Client: The target is a CBS domain protein from Nocardioides, and the sequence may be only one domain of it. The site is awkward: an oily patch of Val6, Leu11, Val124 and Val128, with Trp14 nearby, is ringed by acids: Glu10, Glu35, Glu36, Asp120, Asp123 and Asp127. A binder has to bury grease and answer negative charge at once. These are the sequences.

Target: MSPSEVLASELMSWPVVTVDHSCTLQEAIEVLGAEEVGALVVTRHGRPAGVLSERDVVAHLARAADPTHVTAGEAMTDEVVTAPETITLRDAARLLATADVRHLPLTRGDEIVGMLSCRDVVDVLADVRRTGSA

Starting binder: SDEDDFSLRPAVVRFEVDGRVYERRLPVWTVGGRASVKPASRARIEDGDVIPFRSVEADRYDPRRNIVTIRFRNDRHDVRVRLRLR

Backbone model:
Amino acid sequence: MSPSEVLASELMSWPVVTVDHSCTLQEAIEVLGAEEVGALVVTRHGRPAGVLSERDVVAHLARAADPTHVTAGEAMTDEVVTAPETITLRDAARLLATADVRHLPLTRGDEIVGMLSCRDVVDVLADVRRTGSA
Amino acid sequence: SDEDDFSLRPAVVRFEVDGRVYERRLPVWTVGGRASVKPASRARIEDGDVIPFRSVEADRYDPRRNIVTIRFRNDRHDVRVRLRLR
């Protein structure tokens, strides 16, 4: 089977790691580190509201934001690029690249059911190339 | 096949830690006679508790039998689970 034909949902992380929109950026940073994930789903009233990535954190800190006074809801990306859980790994990889995002939430209707990262895709493709290139 | 035979599937892992059962589905892929598992830093046990693992890896793979050994490690635990991939 080709790696390009596998569903991205077979490789995704689930359940997604979440923080409430009202938590501080500092608390969100601590969750990113403790969970060893590159992105969080930010919730409001228990529902997905956006994504807070390591890239978002860096952008805010580079502007000298005080992470104890900025909330996750203020720092998050709220117009999130997502894909249905039925997306192929190939198409997910293309979307990650063309949208210039490192994390792709996978959806079932309005529900986020998992998270796919560029690293997940790279790890698989690196193993394929290592054996195929001999 | 004897070439770039790629397969990706969840492995269902079940083992006991400190008298509690851990069960998790982890993505596992095989190619070129080797196996890899998606890195995971956490394991969920009964009642929603979490055991952090520093390392989760495909420790050994027998391609003829399609059997993988997945190793879970942290400061307190070193668990190997052997299972057949479908």
């Amino acid at each position: 089977m080709s790696p390009s034909e596998v569903l991205a949902s077979e490789l995704m992380s689930w359940p997604v790691v979440t923080v409430d929109h009202s938590c501080t950026l500092q608390e969100a940073i601590e969750v990113l580190g403790a969970e060893e994930v590159g992105a969080l789903v930010v919730t409001r009233h228990g529902r997905p509201a956006g994504v807070l990535s390591e890239r978002d954190v860096v952008a805010h800190l580079a502007r000298a934001a005080d992470p104890t006074h900025v909330t996750a809801g203020e720092a998050m990306t709220d117009e999130v690029v997502t894909a249905p859980e039925t997306i192929t790994l190939r198409d997910a990889a293309r979307l990650l690249a063309t949208a210039d995002v490192r994390h792709l939430p996978l959806t079932r209707g309005d529900e986020i059911v998992g998270m796919l990262s560029c690293r997940d895709v790279v790890d698989v493709l690196a193993d394929v190339r290592r054996t195929g290139s001999a | 096949s004897d070439e770039d035979d790629f397969s990706l599937r969840p492995a269902v892992v079940r083992f006991e830690v400190d008298g509690r059962v851990y069960e998790r589905r982890l993505p596992v892929w095989t190619v070129g006679g080797r196996a890899s598992v998606k890195p995971a830093s956490r394991a969920r046990i009964e009642d929603g508790d979490v055991i952090p693992f520093r390392s989760v890896e495909a420790d050994r793979y027998d391609p003829r039998r399609n059997i993988v050994t997945i190793r879970f490690r942290n400061d307190r635990h070193d668990v190997r689970v052997r299972l057949r991939l479908r």

Consultant: One caution applies throughout: the structures and the rankings alike come from computer prediction, and no assay stands behind them. In the starting model, the binder's Phe6, Leu8 and Trp29 cover the oily patch, while Lys38 pairs with the target's Asp120.

Client: Take strand 2 of the binder first, with methionine in place of Arg24. What does that do to the interaction with the target?

Consultant: Nothing notable; the interaction is predicted to hold, and the parent sequence stays as it is. Arg24 has no steady contact with the target, and neither does Met24. Swapping a charged side chain for an oily one probably matters little where neither meets the target.

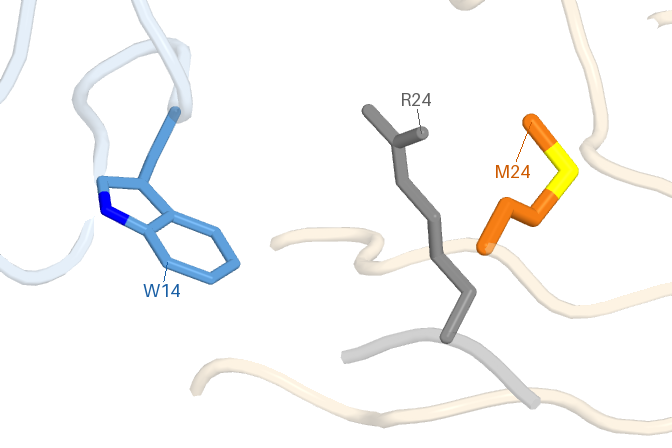
Methionine in place of the binder's Arg24, shown in orange over the old side chain in gray, with the target's Trp14 in blue. These views use one predicted model apiece and draw its polar contacts as dashes; only those that persist from model to model count as bonds in the text.

Client: Further along that strand, consider alanine in place of Pro27. Should we anticipate weaker binding than the parent sequence gives?

Consultant: No, better binding is anticipated, and Ala27 is carried forward. Both residues rest against the target's Leu11, so the direct contact survives. Around it, the binder's Arg25 gains a side-chain hydrogen bond to the backbone of Trp14, and Phe6 reaches Met1 and Ser2, though Val31 lets go of Val128. The smaller residue may let its neighbors settle more closely.

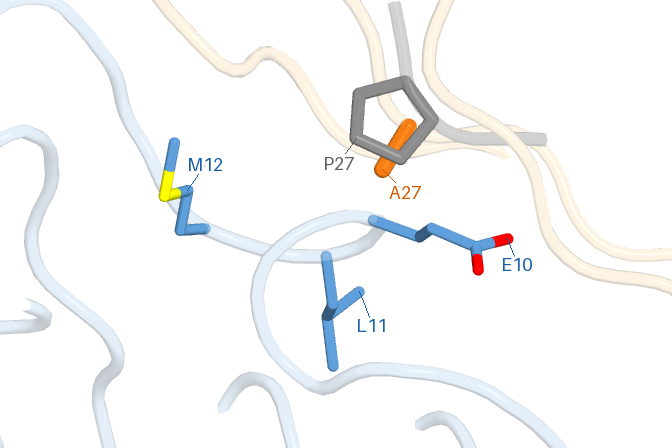
Alanine in place of the binder's Pro27, near the target's Glu10, Leu11 and Met12.

Client: On strand 1, how would you rate histidine in place of Arg9?

Consultant: Harmful, most likely, so Arg9 stays. It only grazes the target's Glu10, and His9 has no steady contact at all. Losing a reliably positive side chain beside an acid is a plausible reason. The binder's Arg42 does pick up a salt bridge with Glu36, but the predicted ranking still falls.

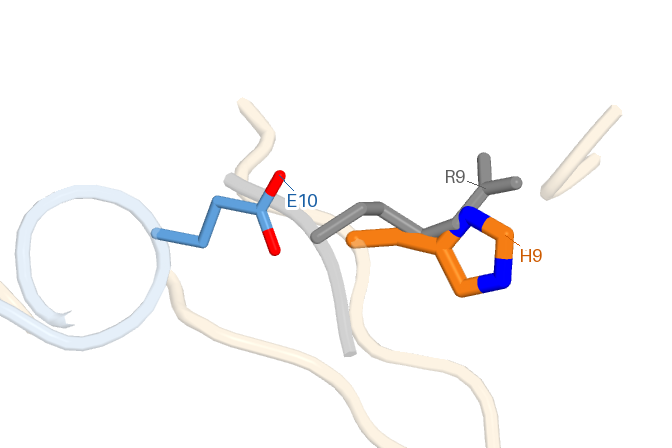
Histidine in place of the binder's Arg9, beside the target's Glu10.

Client: Next door on strand 1, does arginine in place of Pro10 cost us anything in binding?

Consultant: No, the prediction is a gain, and Arg10 joins the parent sequence. Pro10 touches only the target's Glu10. Arg10 keeps that contact, adds a hydrogen bond from its own backbone to Glu10, and extends to Trp14. A long, positive side chain plausibly suits a spot that offers both an acid and an aromatic ring.

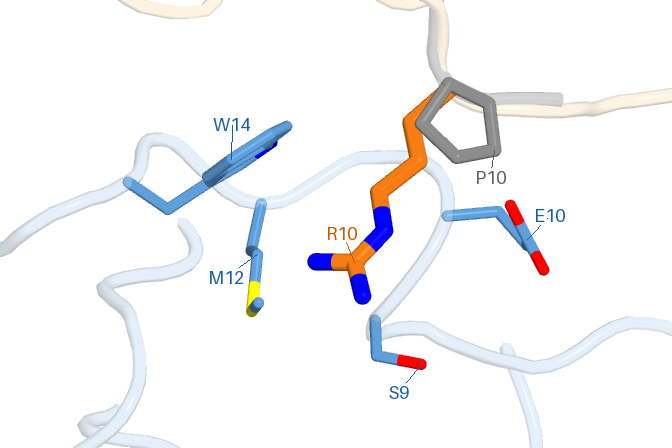
Arginine in place of the binder's Pro10, with the target's Ser9, Glu10, Met12 and Trp14.

Client: On strand 4, aspartate in place of Arg54 reverses a charge. Up, down or flat?

Consultant: Flat, by the model's estimate, and the parent sequence is unchanged. Arg54 forms a salt bridge with the target's Glu36, and Asp54 makes no steady contact. The binder's Arg42, however, moves its salt bridge from Glu35 to Glu36, which may cover the loss.

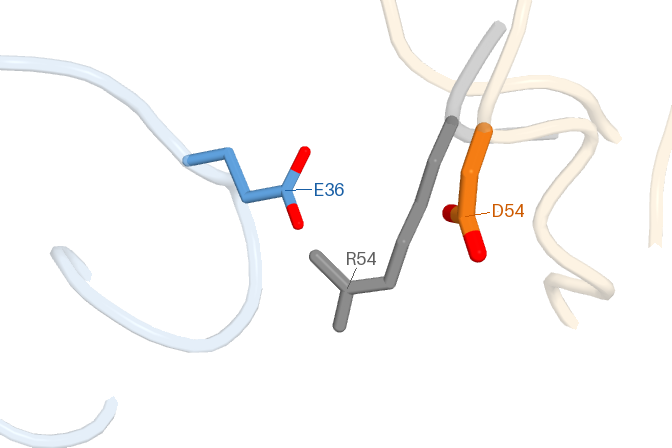
Aspartate in place of the binder's Arg54, near the target's Glu36.

Client: Strand 3 carries Ser36. If glycine takes its place, does the design lose its grip on the target?

Consultant: Yes, a looser grip is predicted, and Ser36 is kept. The serine hydrogen-bonds to the target's Asp127, whereas Gly36, with no side chain, can only brush against it. Losing that polar partner is the likely reason. New contacts from the binder's Lys38 to Ser13 and from Arg42 to Ala34 don't make up for it.

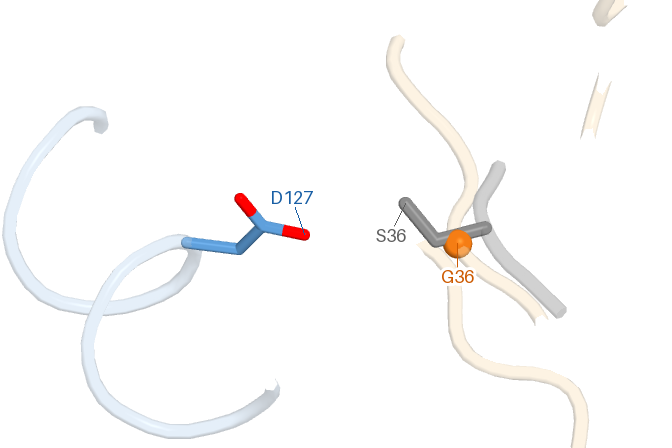
Glycine in place of the binder's Ser36, beside the target's Asp127.

Client: In the loop near the binder's start, what does aspartate in place of Glu3 do to the interaction?

Consultant: It leaves the interaction about where it was, according to the prediction, so Glu3 remains. Glu3 has no steady contact, and Asp3 only skims the target's Met1. The charge is the same and the side chain just slightly shorter, so a small effect is unsurprising.

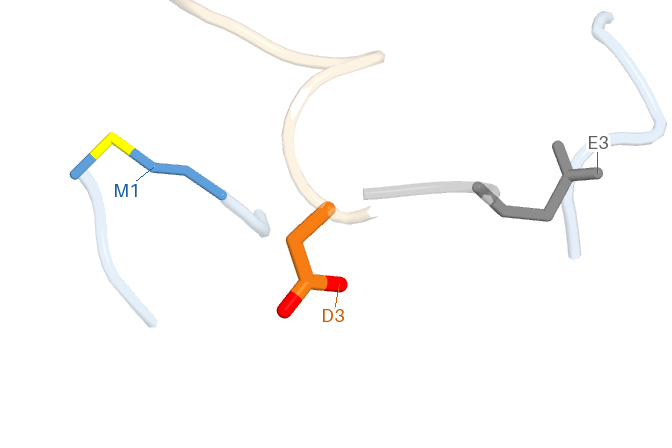
Aspartate in place of the binder's Glu3, near the target's Met1, with the old binder laid onto the new pose.

Client: Back on strand 1, would you anticipate weaker binding than the parent sequence with glycine in place of Leu8?

Consultant: Yes, and by a wide margin in the prediction; Leu8 stays. It lies against the target's Glu10 and Leu11, while Gly8 does little more than graze Glu10. The design probably suffers from losing an oily side chain where the target offers one of its own. Phe6 also loses Met1, and Arg25 loses its hydrogen bond to the backbone of Trp14.

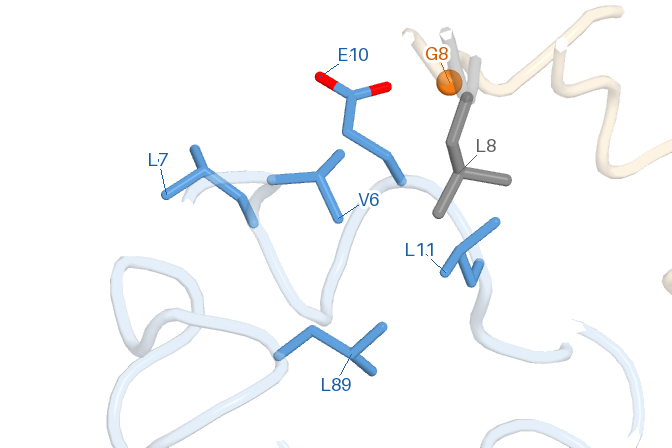
Glycine in place of the binder's Leu8, with the target's Val6, Leu7, Glu10, Leu11 and Leu89.

Client: Ala27 also faces Leu11. How do you rate leucine in place of Ala27?

Consultant: Harmful, most likely, and severely so; Ala27 stays. The model can't place this design reliably on the target, so there are no trustworthy contacts to compare. Leucine is oily like its neighbor but much bulkier than alanine, and a shortage of room is a reasonable inference.

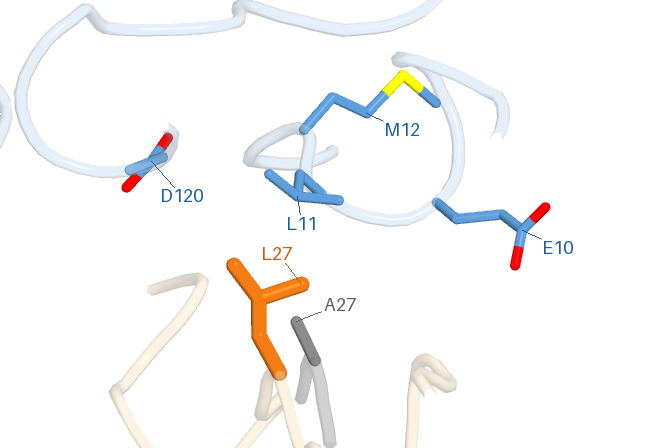
Leucine in place of the binder's Ala27, with the target's Glu10, Leu11, Met12 and Asp120.

Client: In the first loop, does valine in place of Asp4 cost anything?

Consultant: No cost is predicted; binding holds, and the parent sequence keeps Asp4. The backbone hydrogen bond between Asp4 and the target's Met1 goes, but Val4 rests against Thr131 instead. One modest contact seems to stand in for another.

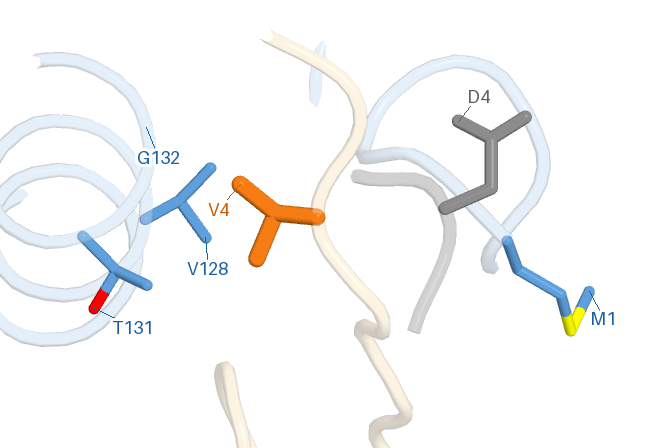
Valine in place of the binder's Asp4, with the target's Met1, Val128, Thr131 and Gly132.

Client: Now three substitutions together: histidine in place of Asp4, aspartate in place of Arg54 and glutamate in place of Arg64. Up, down or flat?

Consultant: Flat again in the prediction, so none is carried forward. His4 keeps only a passing touch on the target's Met1, Asp54 gives up the salt bridge with Glu36, and position 64, in a loop, has no steady contact before or after. Asp54 also came out level on its own, which fits an edge that tolerates change.

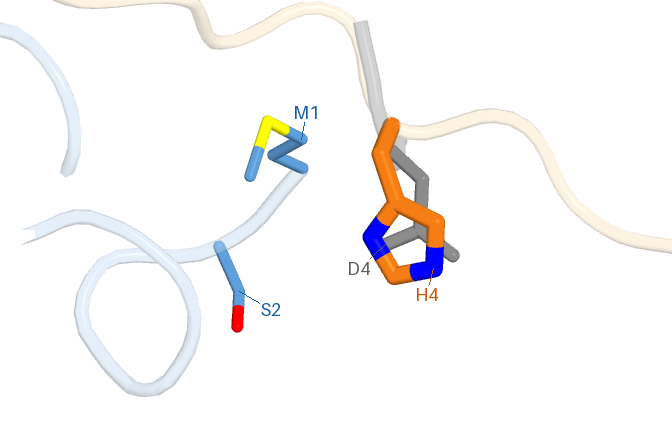
Histidine in place of the binder's Asp4, near the target's Met1 and Ser2.

Client: Arg25, on strand 2, touches Trp14. If lysine replaces Arg25, does the design lose grip?

Consultant: No, its grip is expected to stay the same, and Arg25 remains. Lys25 still lies against the target's Trp14 but drops the hydrogen bond to that residue's backbone. Keeping a long, positive side chain there is probably enough.

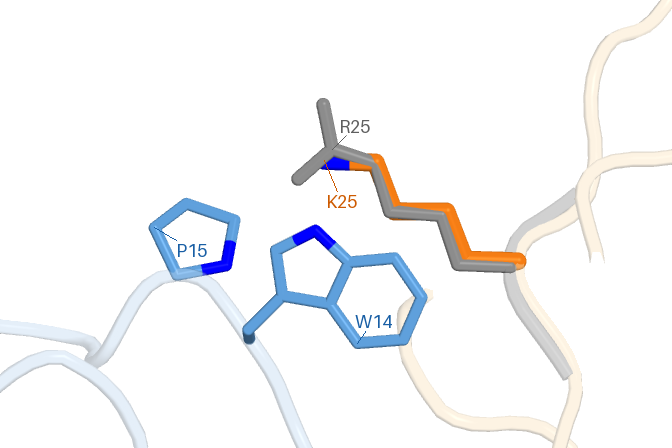
Lysine in place of the binder's Arg25, with the target's Trp14 and Pro15.

Client: Another trio: histidine in place of Asp4, glycine in place of Ser36 and glutamate in place of Arg64. What does it do to the interaction?

Consultant: It loosens the interaction, by prediction, and the parent sequence stands. Gly36 again loses the hydrogen bond to the target's Asp127, His4 only skims Met1, and Glu64 touches nothing steadily. Glycine at 36 is also predicted to hurt alone, so it is the likeliest culprit, though this trio can't prove it. The binder's Arg34 gains hydrogen bonds to Asp127 and Thr131 without rescuing the design.

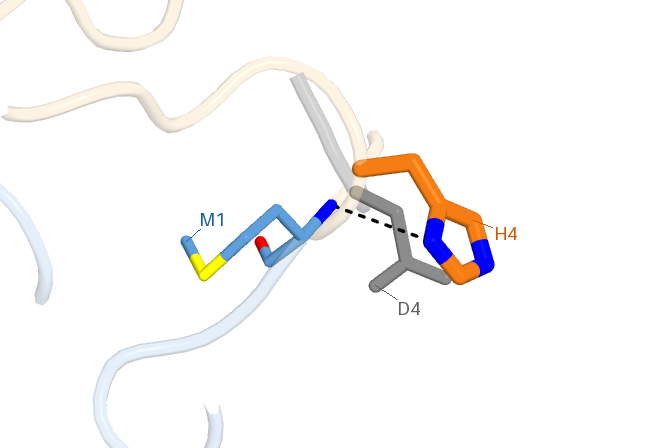
Histidine in place of the binder's Asp4, beside the target's Met1.

Client: What about glutamine in place of Arg25, methionine in place of Ala27 and histidine in place of Arg54? Is weaker binding than the parent's anticipated?

Consultant: Yes, far weaker binding is anticipated, and nothing is carried forward. The model again finds no dependable placement, so the contacts can't apportion blame. Methionine is much larger than alanine, and leucine at 27 gives a similar collapse, so crowding there is a fair suspicion. The loss of charge at 25 may contribute too.

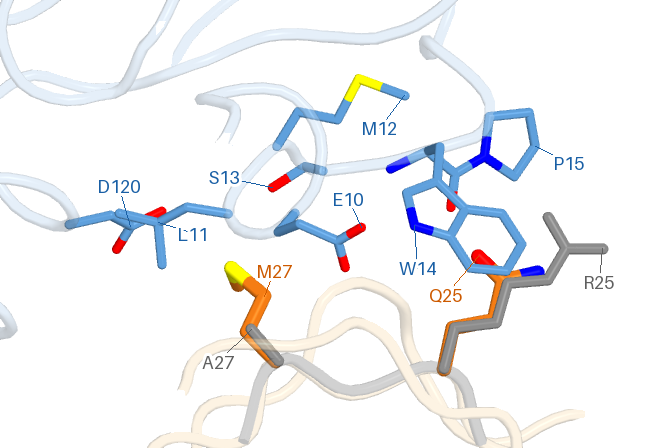
Glutamine in place of the binder's Arg25 and methionine in place of Ala27, with the target's Glu10, Leu11, Met12, Ser13, Trp14, Pro15 and Asp120.

Client: Rate this set: alanine in place of Ser1, valine in place of Ala27 and glutamate in place of Arg42.

Consultant: Neutral, most likely, and the parent sequence is kept. Val27 still meets the target's Leu11, and position 1 has no steady contact either way. Glu42 trades a salt bridge with Glu35 for a place near Glu36, acid facing acid, which ought to be unfavorable. Phe6 and Leu8 lose contacts as well, so the contacts don't explain why the prediction holds level.

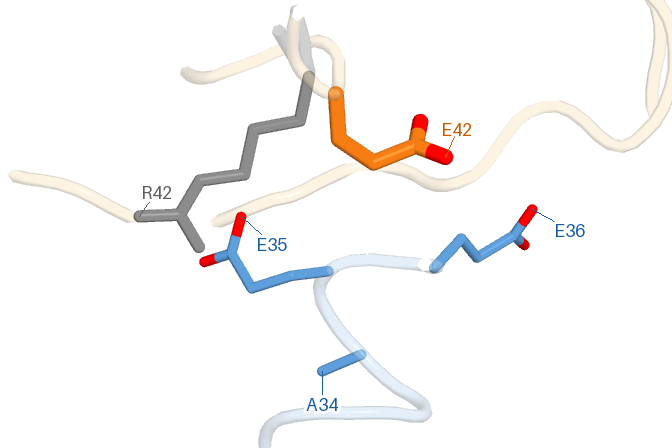
Glutamate in place of the binder's Arg42, with the target's Ala34, Glu35 and Glu36.

Client: And aspartate in place of Glu3, lysine in place of Arg10 and asparagine in place of Gly32: does that set cost us binding?

Consultant: No cost is predicted, but no gain either, so the parent sequence stays. Lys10 keeps the contacts with the target's Glu10 and Trp14, as a long, positive residue plausibly can. Asn32, in a loop, hydrogen-bonds to Thr131, which Gly32 merely brushes. Asp3 gains contact with Met1 but sits near the acid Glu5. The added contacts bring no predicted advantage.

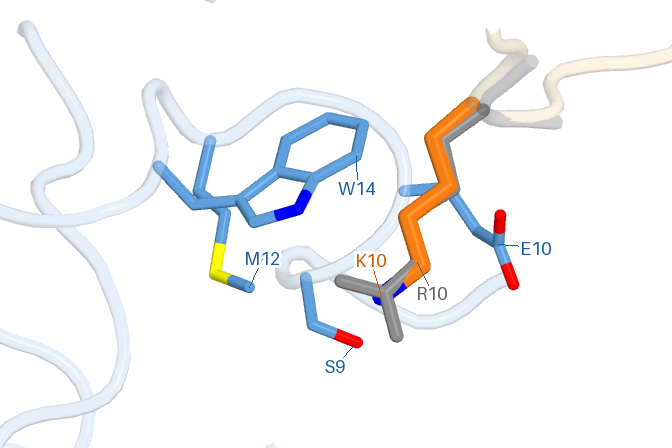
Lysine in place of the binder's Arg10, with the target's Ser9, Glu10, Met12 and Trp14.

Client: Next, glutamate in place of Arg9, glutamine in place of Trp29 and threonine in place of Arg54. Up, down or flat?

Consultant: Down, and steeply, in the prediction; all three are dropped. Trp29, on strand 2, lies against the target's Asp123 and Val124 and hydrogen-bonds to Asp127. Gln29 holds on to Val124 alone. Glu9 places an acid near Glu10, and Thr54 loses the salt bridge with Glu36. Losing a large aromatic surface and reversing a charge are both plausible causes, and this design can't separate them.

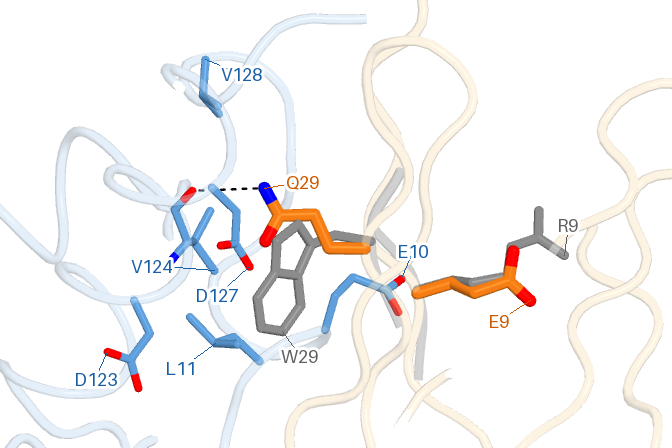
Glutamine in place of the binder's Trp29 and glutamate in place of Arg9, with the target's Glu10, Leu11, Asp123, Val124, Asp127 and Val128.

Client: Consider histidine in place of Asp4, threonine in place of Ile45 and glutamate in place of Arg64. Would this design lose its grip?

Consultant: No, its grip is predicted to tighten, and all three substitutions enter the parent sequence. The contacts don't say why: His4 only skims the target's Met1, while positions 45 and 64, both in loops, have no steady contact before or after. Elsewhere, Arg10 reaches Ser9, Lys38 hydrogen-bonds to Ser13, and Arg42 exchanges its salt bridge with Glu35 for a hydrogen bond to the backbone of Ala34. Credit belongs to the set, not to any one member.

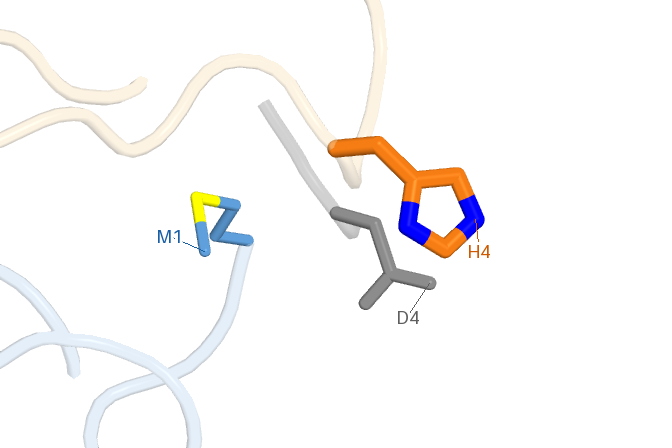
Histidine in place of the binder's Asp4, near the target's Met1.

Client: Then test one member by reverting it: aspartate in place of His4. What does that do to the interaction?

Consultant: Very little; the interaction is predicted to hold, and His4 stays in the parent sequence. Either residue only skims the target's Met1, though Glu3 gains a backbone hydrogen bond to it with Asp4 present. Histidine at 4 therefore doesn't seem essential to the previous gain.

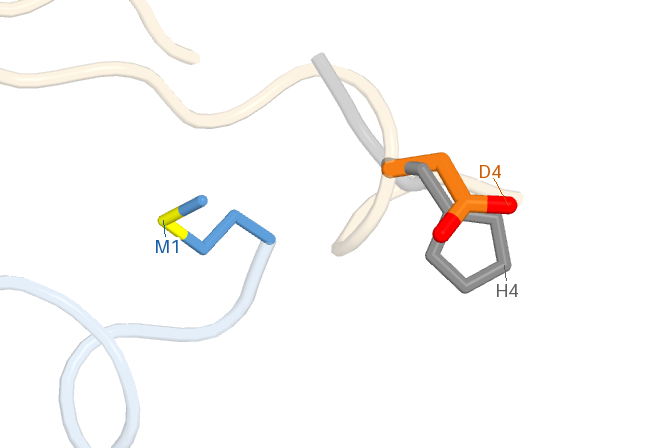
Aspartate in place of the binder's His4, near the target's Met1.

Client: Which design ends up best?

Consultant: The one carrying His4, Arg10, Ala27, Thr45 and Glu64. It is predicted to rank far better than the starting binder, with a confidently modelled interface.

Final binder: SDEHDFSLRRAVVRFEVDGRVYERRLAVWTVGGRASVKPASRARTEDGDVIPFRSVEADRYDPERNIVTIRFRNDRHDVRVRLRLR

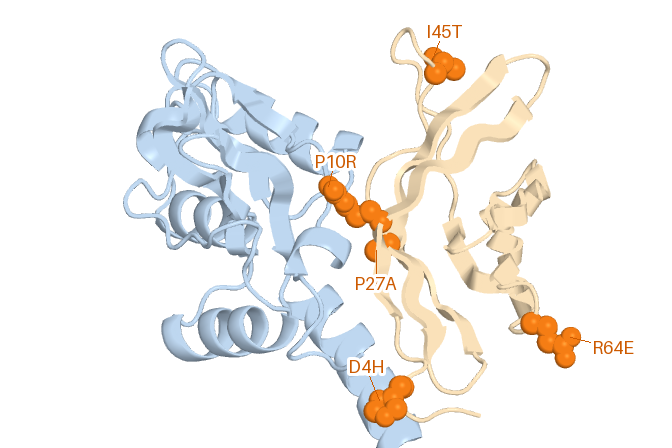
The whole final complex, with the target in pale blue, the binder in pale orange and the side chains that differ from the start as orange spheres.

Client: So what does this target want from a binder?

Consultant: The predictions favor an oily core with a positive rim. At the core, position 8 wants leucine or something similarly oily against the target's Leu11; glycine is predicted to be very costly. Position 27 wants a small residue: alanine ranks above proline, valine is tolerated within a set, and leucine fails badly, as does a set containing methionine. Tryptophan at 29 looks worth keeping, though its only replacement comes alongside a charge reversal at 9.

Around the core, position 10 suits a long, positive side chain facing Glu10 and Trp14. Arginine ranks above proline there, and lysine holds within a set. Arginine at 9 is favored over histidine, and arginine or lysine serves at 25. Position 36 needs a small polar side chain such as serine to meet Asp127; glycine ranks worse both alone and in a set.

Other places are forgiving. Positions 3, 4, 24 and 54 accept single changes with little predicted effect, and even an acid at 42 is tolerated within a set. Phe6, Val31 and Lys38 make many of the modelled contacts but are never varied here, so keeping them is prudence rather than a tested lesson. Above all, avoid bulk at 27, and avoid stripping away the side chains at 8 and 36.